The starting design was a 63-residue minibinder of three helices, lying across the β-sheet and neighbouring loops of small ribosomal subunit protein bS6 from Alphaproteobacteria. None of the binders described here was made or assayed; all structures and binding effects are predictions.

Target sequence: MNCYETVFIARQDLSPTQVDALIDRYKKIMNDFKGKTSKTEYWGLKKFSYPINKSERGHYALLSIEAPAEAIHEMERQMRLSEDVLRYMTVRVDGVDSSSPSVMMKYVKNNYGAYGPTGPANNIVE

Starting binder sequence: MDELEFFRSAARQADDAQFEIIYALVSERGKKFAGDPEYAAEVRRIMAELDREVEERRRRQAQ

The binder's second helix ran along the sheet, setting I21 against target V7, I9, R87, Y88 and M89, while its E20 reached the target loop spanning F48 to N53. The third helix met that loop at S49 and Y50, and the first rested on target P101, M105 and Y107. Between the first two helices, binder D15 formed a salt bridge with target R87. Each candidate was built on, and compared with, the best design so far, termed the incumbent.

In the presence of S9R, L25M and K32R, predicted binding to the target appeared greatly enhanced. Position 9, in the first helix, made no stable contact before or after. On the second helix, M25 kept the leucine's contact with target V7 and exchanged W43 for V91. R32 remained near the like-charged target K39 but gained a salt bridge to target E5, while binder E28 lost its bridge to target K46. The new charge pair and the flexible methionine may both have helped, though their contributions were not separated. All three changes were carried forward.

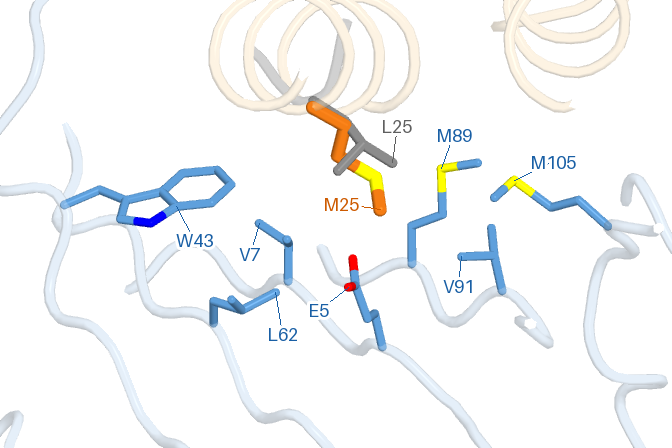
L25M near target V7, W43 and V91, with the old side chain in gray, the new one in orange and target residues in blue. Dashes in these pictures mark polar contacts in a single prediction; the text goes by what most predictions agree on, which may be fewer bonds.

Under F19I, computed affinity for the target went down. F19, in the second helix, had only grazed target Y50, and the isoleucine made no lasting contact. Binder D16 also lost its backbone hydrogen bond to Y50, and binder E20 its packing on target Y50 and I52, suggesting that the ring had helped seat its neighbours against this loop. The phenylalanine was retained.

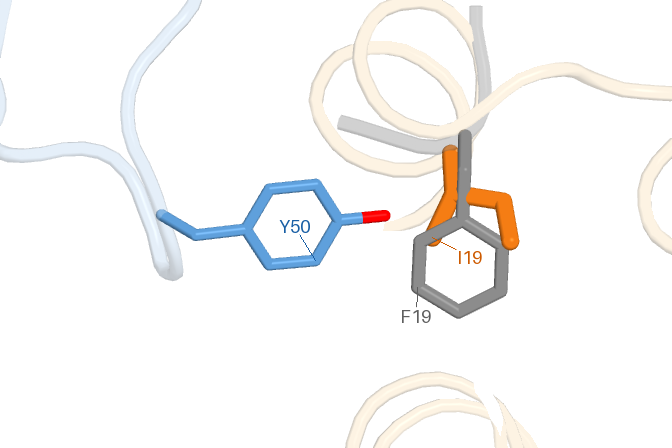
F19I beside target Y50.

With D2G in place, modelled binding was stronger than for the incumbent. Aspartate at the start of the first helix had brushed target V103, and glycine lay just as lightly against S102 and V103. These marginal contacts did not explain the gain. The candidate became the incumbent.

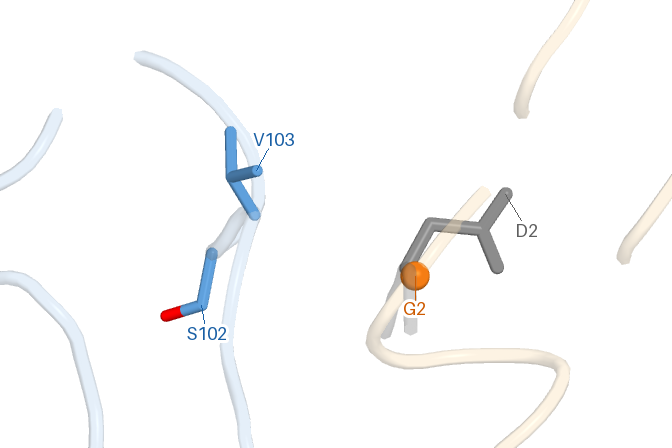
D2G beside target S102 and V103.

In the presence of F7L, binding appeared diminished in the prediction. Both residues packed against target M105 from the first helix, but binder F6 lost target M89, binder M25 lost target V91, and binder Q61 lost its hydrogen bond to the backbone of target P51. The larger ring may have supported packing beyond its own site, and the change was discarded.

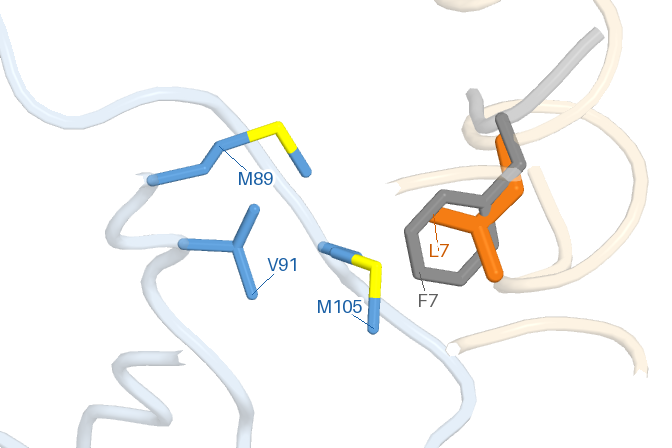
F7L with target M89, V91 and M105.

Under A17L, predicted affinity went up. Alanine in the second helix had touched target I52 and R87; leucine kept both and also reached F48 and L86, plausibly filling a hydrophobic space between loop and sheet. Binder D16 traded its backbone hydrogen bond to target Y50 for one from its side chain and gained target I52, although packing was lost between binder E20 and target Y50 and between binder M25 and target V91. The leucine was carried forward.

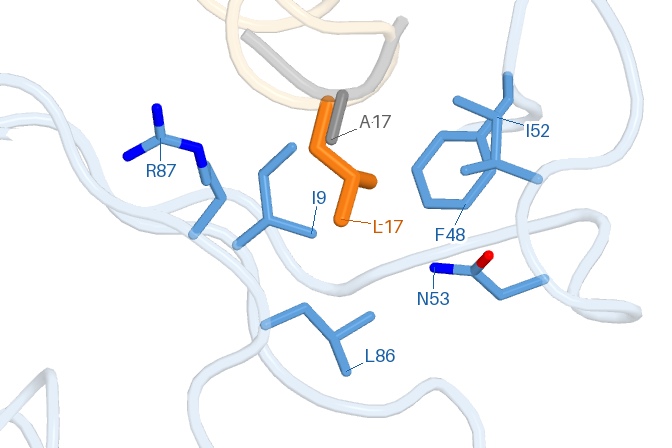
A17L among target F48, I52, L86 and R87.

With E20L in place, binding was predicted to be far weaker than for the incumbent. The glutamate had lain against target F48, S49 and I52 and hydrogen-bonded to both the backbone and the side chain of S49. Leucine, whose side chain can form neither bond, met target Y112 instead, suggesting that a polar anchor to the loop had been released. The change was not kept.

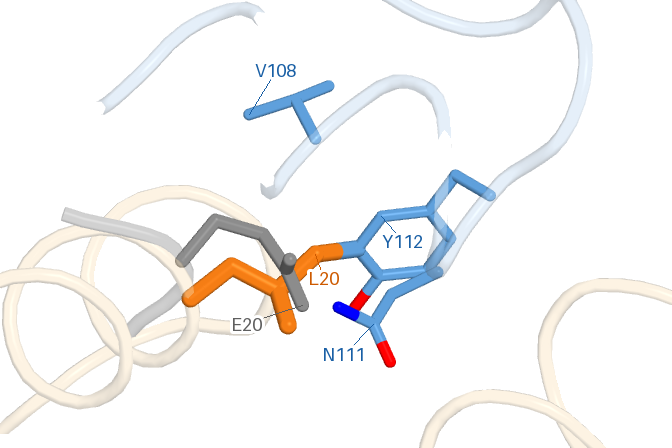
E20L near target V108, N111 and Y112, with the old binder superposed on the new pose.

In the presence of G2R, A11G and Q61A, computed binding appeared sharply diminished. Neither R2 nor G11 engaged the target steadily. In the third helix, Q61 had packed against target Y50 and hydrogen-bonded to the backbone of P51, both of which alanine scarcely reached. Binder E3 also lost its bond to target S102, and binder F6 its contacts with target V91 and K106. Glycine may have loosened the first helix, but no single change could be blamed, and none was adopted.

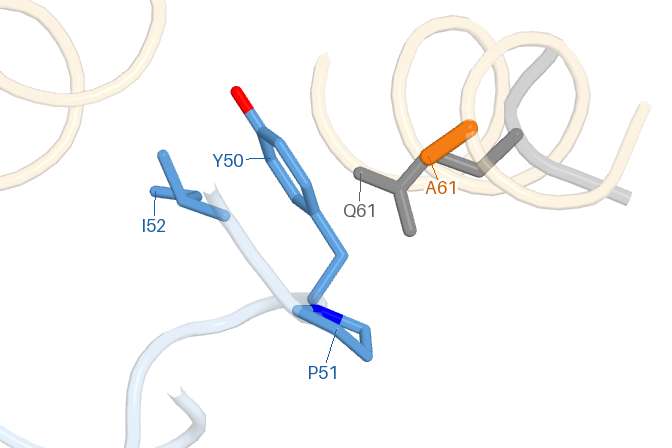
Q61A beside target Y50, P51 and I52.

Under F33Y, expected affinity held steady. At the end of the second helix, tyrosine preserved the ring's packing against target S99, S100 and P101 and added hydrogen bonds to the backbone of S98 and S100. Those bonds may only have repaid the cost of taking a hydroxyl out of water. The incumbent stood.

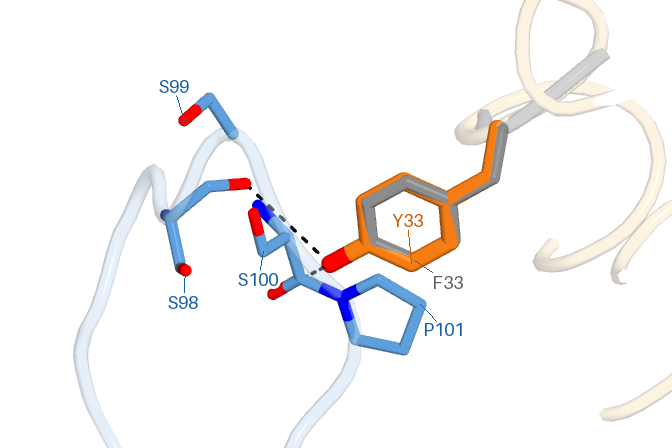
F33Y against target S98, S99, S100 and P101.

With E20R in place, modelled binding was much weaker than for the incumbent. Arginine still hydrogen-bonded to target S49 and lay against Y50 and I52, but lost the bond to the S49 backbone and the contact with F48; binder V54 also parted from S49. Taken with E20L, this suggested that the loop favoured a hydrogen-bond acceptor such as carboxylate, which neither replacement side chain supplied. The glutamate stayed.

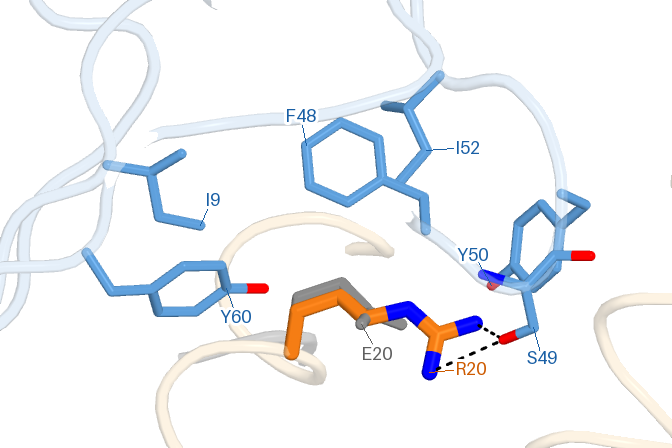
E20R among target F48, S49, Y50 and I52.

In the presence of D15A, predicted binding appeared greatly diminished. The salt bridge to target R87 vanished, leaving alanine in only glancing contact with target Y115. The binder shifted, its Q13 meeting target N53 while its E3 came away from target P101, S102 and M105. The charge pair therefore seemed to help position the whole binder, and the aspartate was kept.

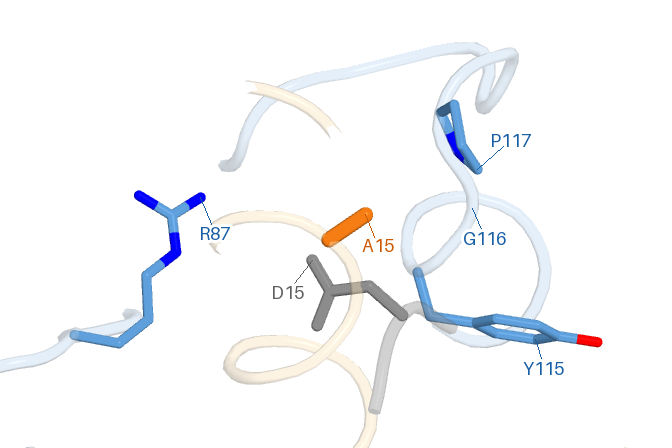
D15A near target R87 and Y115.

Under L17R, computed affinity fell steeply. Arginine retained target I52 and R87 and hydrogen-bonded to N53, but gave up F48 and L86, the two contacts that had distinguished leucine from alanine. Binder Q18 also lost its bond to target Y107. A positive charge was probably ill suited to a largely hydrophobic site beside target R87, and leucine remained.

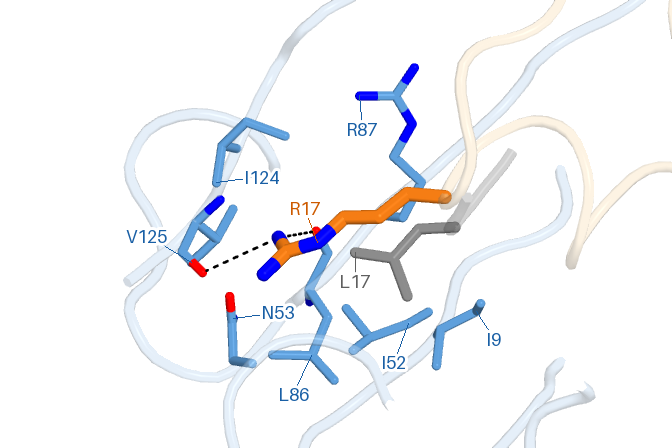
L17R among target I52, N53, L86 and R87.

With E3L, E20Y and R32F in place, expected binding was far weaker than for the incumbent. The candidate could not be placed reliably on the target, so its contacts were unknown. The replaced side chains had supplied hydrogen bonds to target S102 and S49 and the salt bridge to target E5, respectively. Losing binder E20 was a plausible cause, given its single replacements, but the other changes may have contributed. All were set aside.

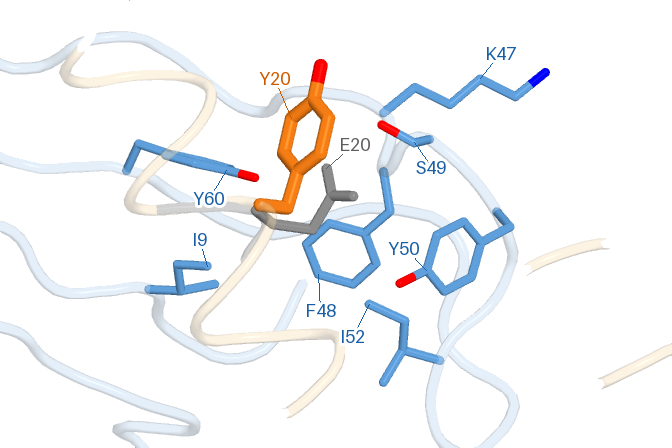
E20Y near target F48, S49, Y50 and I52, with the candidate superposed on the incumbent's pose.

In the presence of A10M, modelled binding appeared unaffected. From the first helix, methionine rested on target Y107 as alanine had, and found no further partner. The site apparently tolerated extra bulk without rewarding it, and the incumbent was unchanged.

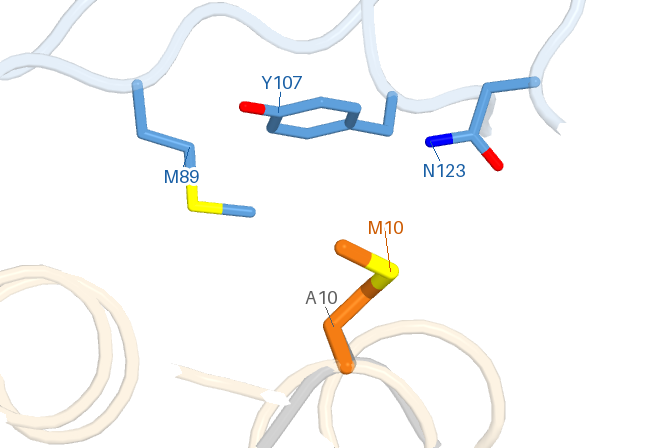
A10M with target M89, Y107 and N123.

Under Y39G, predicted affinity dropped sharply. The tyrosine, in the third helix, had lain against target P101, which glycine hardly touched. The binder moved: its E3 lost target P101 and S102, its F6 exchanged target M89 for K109, and its A10 and I22 met target Y112. Aromatic rings pack well on proline and glycine destabilizes helices, so both the contact and the fold may have suffered. The change was rejected.

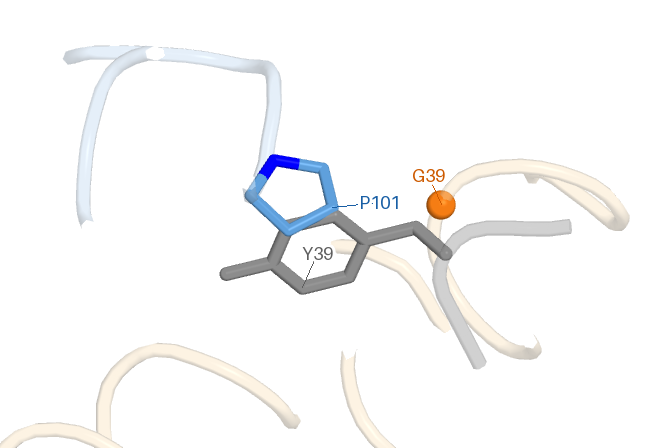
Y39G beside target P101.

With E3D, F6Y and I21M in place, computed binding was much weaker than for the incumbent. The shorter D3 touched target V103 in place of P101, S102 and M105. Y6 kept target M89 and Y107 but lost V91, M105 and K106, whereas M21 preserved the isoleucine's sheet contacts and added target F8. Binder Q18 also lost its hydrogen bonds to target R87 and Y107. The losses hinted at a poorly seated first helix, although no change was tested alone. The incumbent was retained.

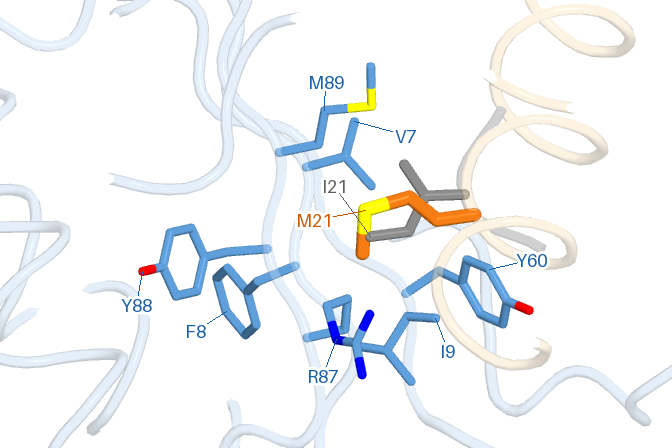
I21M among target V7, F8, I9, R87, Y88 and M89.

In the presence of E3L, D16L and M25E, binding appeared severely diminished in the prediction, and no dependable bound arrangement emerged. In the incumbent, E3 had hydrogen-bonded to target S102, D16 had done so to target Y50, and M25 had rested on target V7. Removing those polar groups, or bringing a charge onto the hydrophobic sheet, could each have been costly. None of these changes was kept.

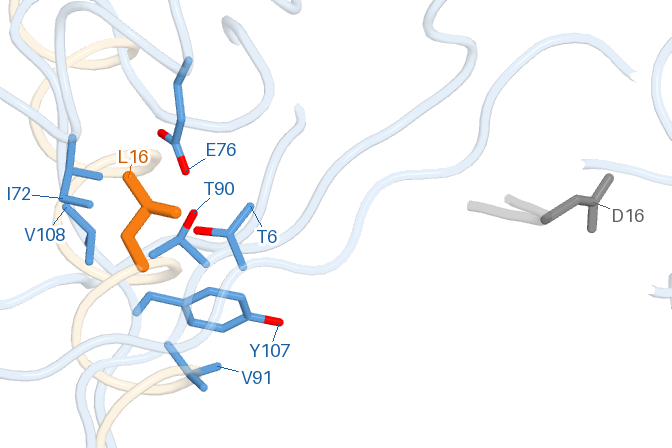
D16L with target T90, V91, Y107 and V108, the candidate superposed on the incumbent's pose.

Under A24R, expected affinity went down. Arginine in the second helix kept the alanine's contacts with target W43 and Y60 and hydrogen-bonded to the backbone of K47, but it also lay against the positively charged target K46. Binder E20 gained a bond to target Y60, while binder Q18 lost one to target Y107. Charge repulsion may have outweighed the added contacts, and alanine was retained.

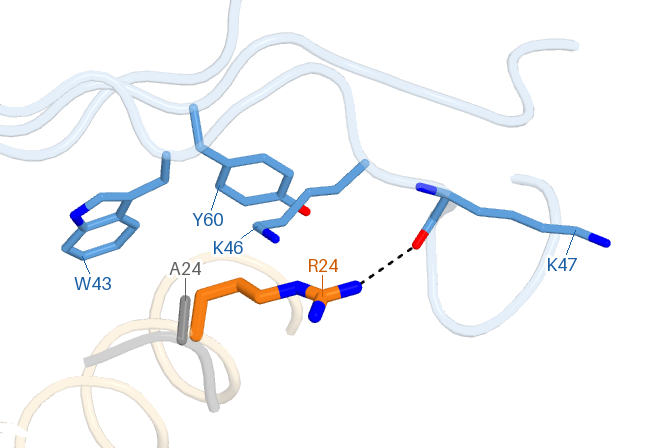
A24R among target W43, K46, K47 and Y60.

The best design overall thus carried D2G, S9R, A17L, L25M and K32R. Its interface was modelled with confidence, and it was predicted to bind far more strongly than the starting design.

Final binder sequence: MGELEFFRRAARQADDLQFEIIYAMVSERGKRFAGDPEYAAEVRRIMAELDREVEERRRRQAQ

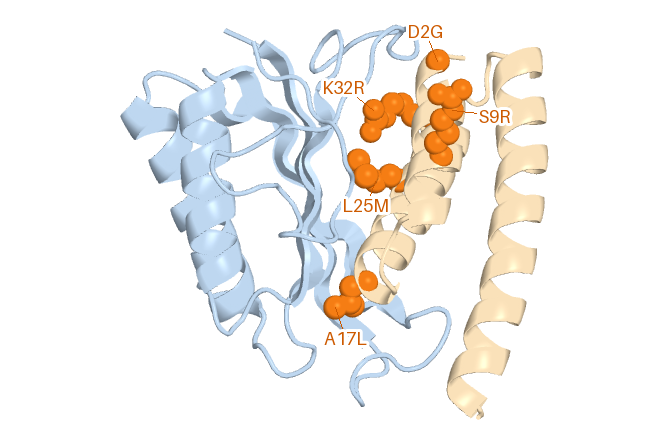
The final complex, with the target in pale blue, the binder in pale orange and side chains that differ from the start as orange spheres.

Taken together, the predictions favoured a binder whose central helix laid hydrophobic side chains on the target's sheet. Leucine at binder position 17, reaching target F48 and L86, was preferred to alanine or arginine. Binder I21 and M25 continued that surface, and binder R32 paired with target E5, though none of these three was varied alone. Beside this core the predictions favoured two acidic anchors, binder D15 for target R87 and binder E20 for target S49. The target stretch from S99 to Y107 was well served by aromatic binder residues: phenylalanine at 7, tyrosine at 39 and either at 33. Binder E3, F6, D16 and Q61 also carried contacts, but the evidence for keeping them came only from combined changes. At the margins, glycine was preferred to aspartate at binder position 2, and phenylalanine to isoleucine at 19. The predictions argued against removing either acidic anchor, replacing the rings at 7, 19 or 39 with smaller residues, and placing arginine at 17 or 24, beside the target's own positive charges.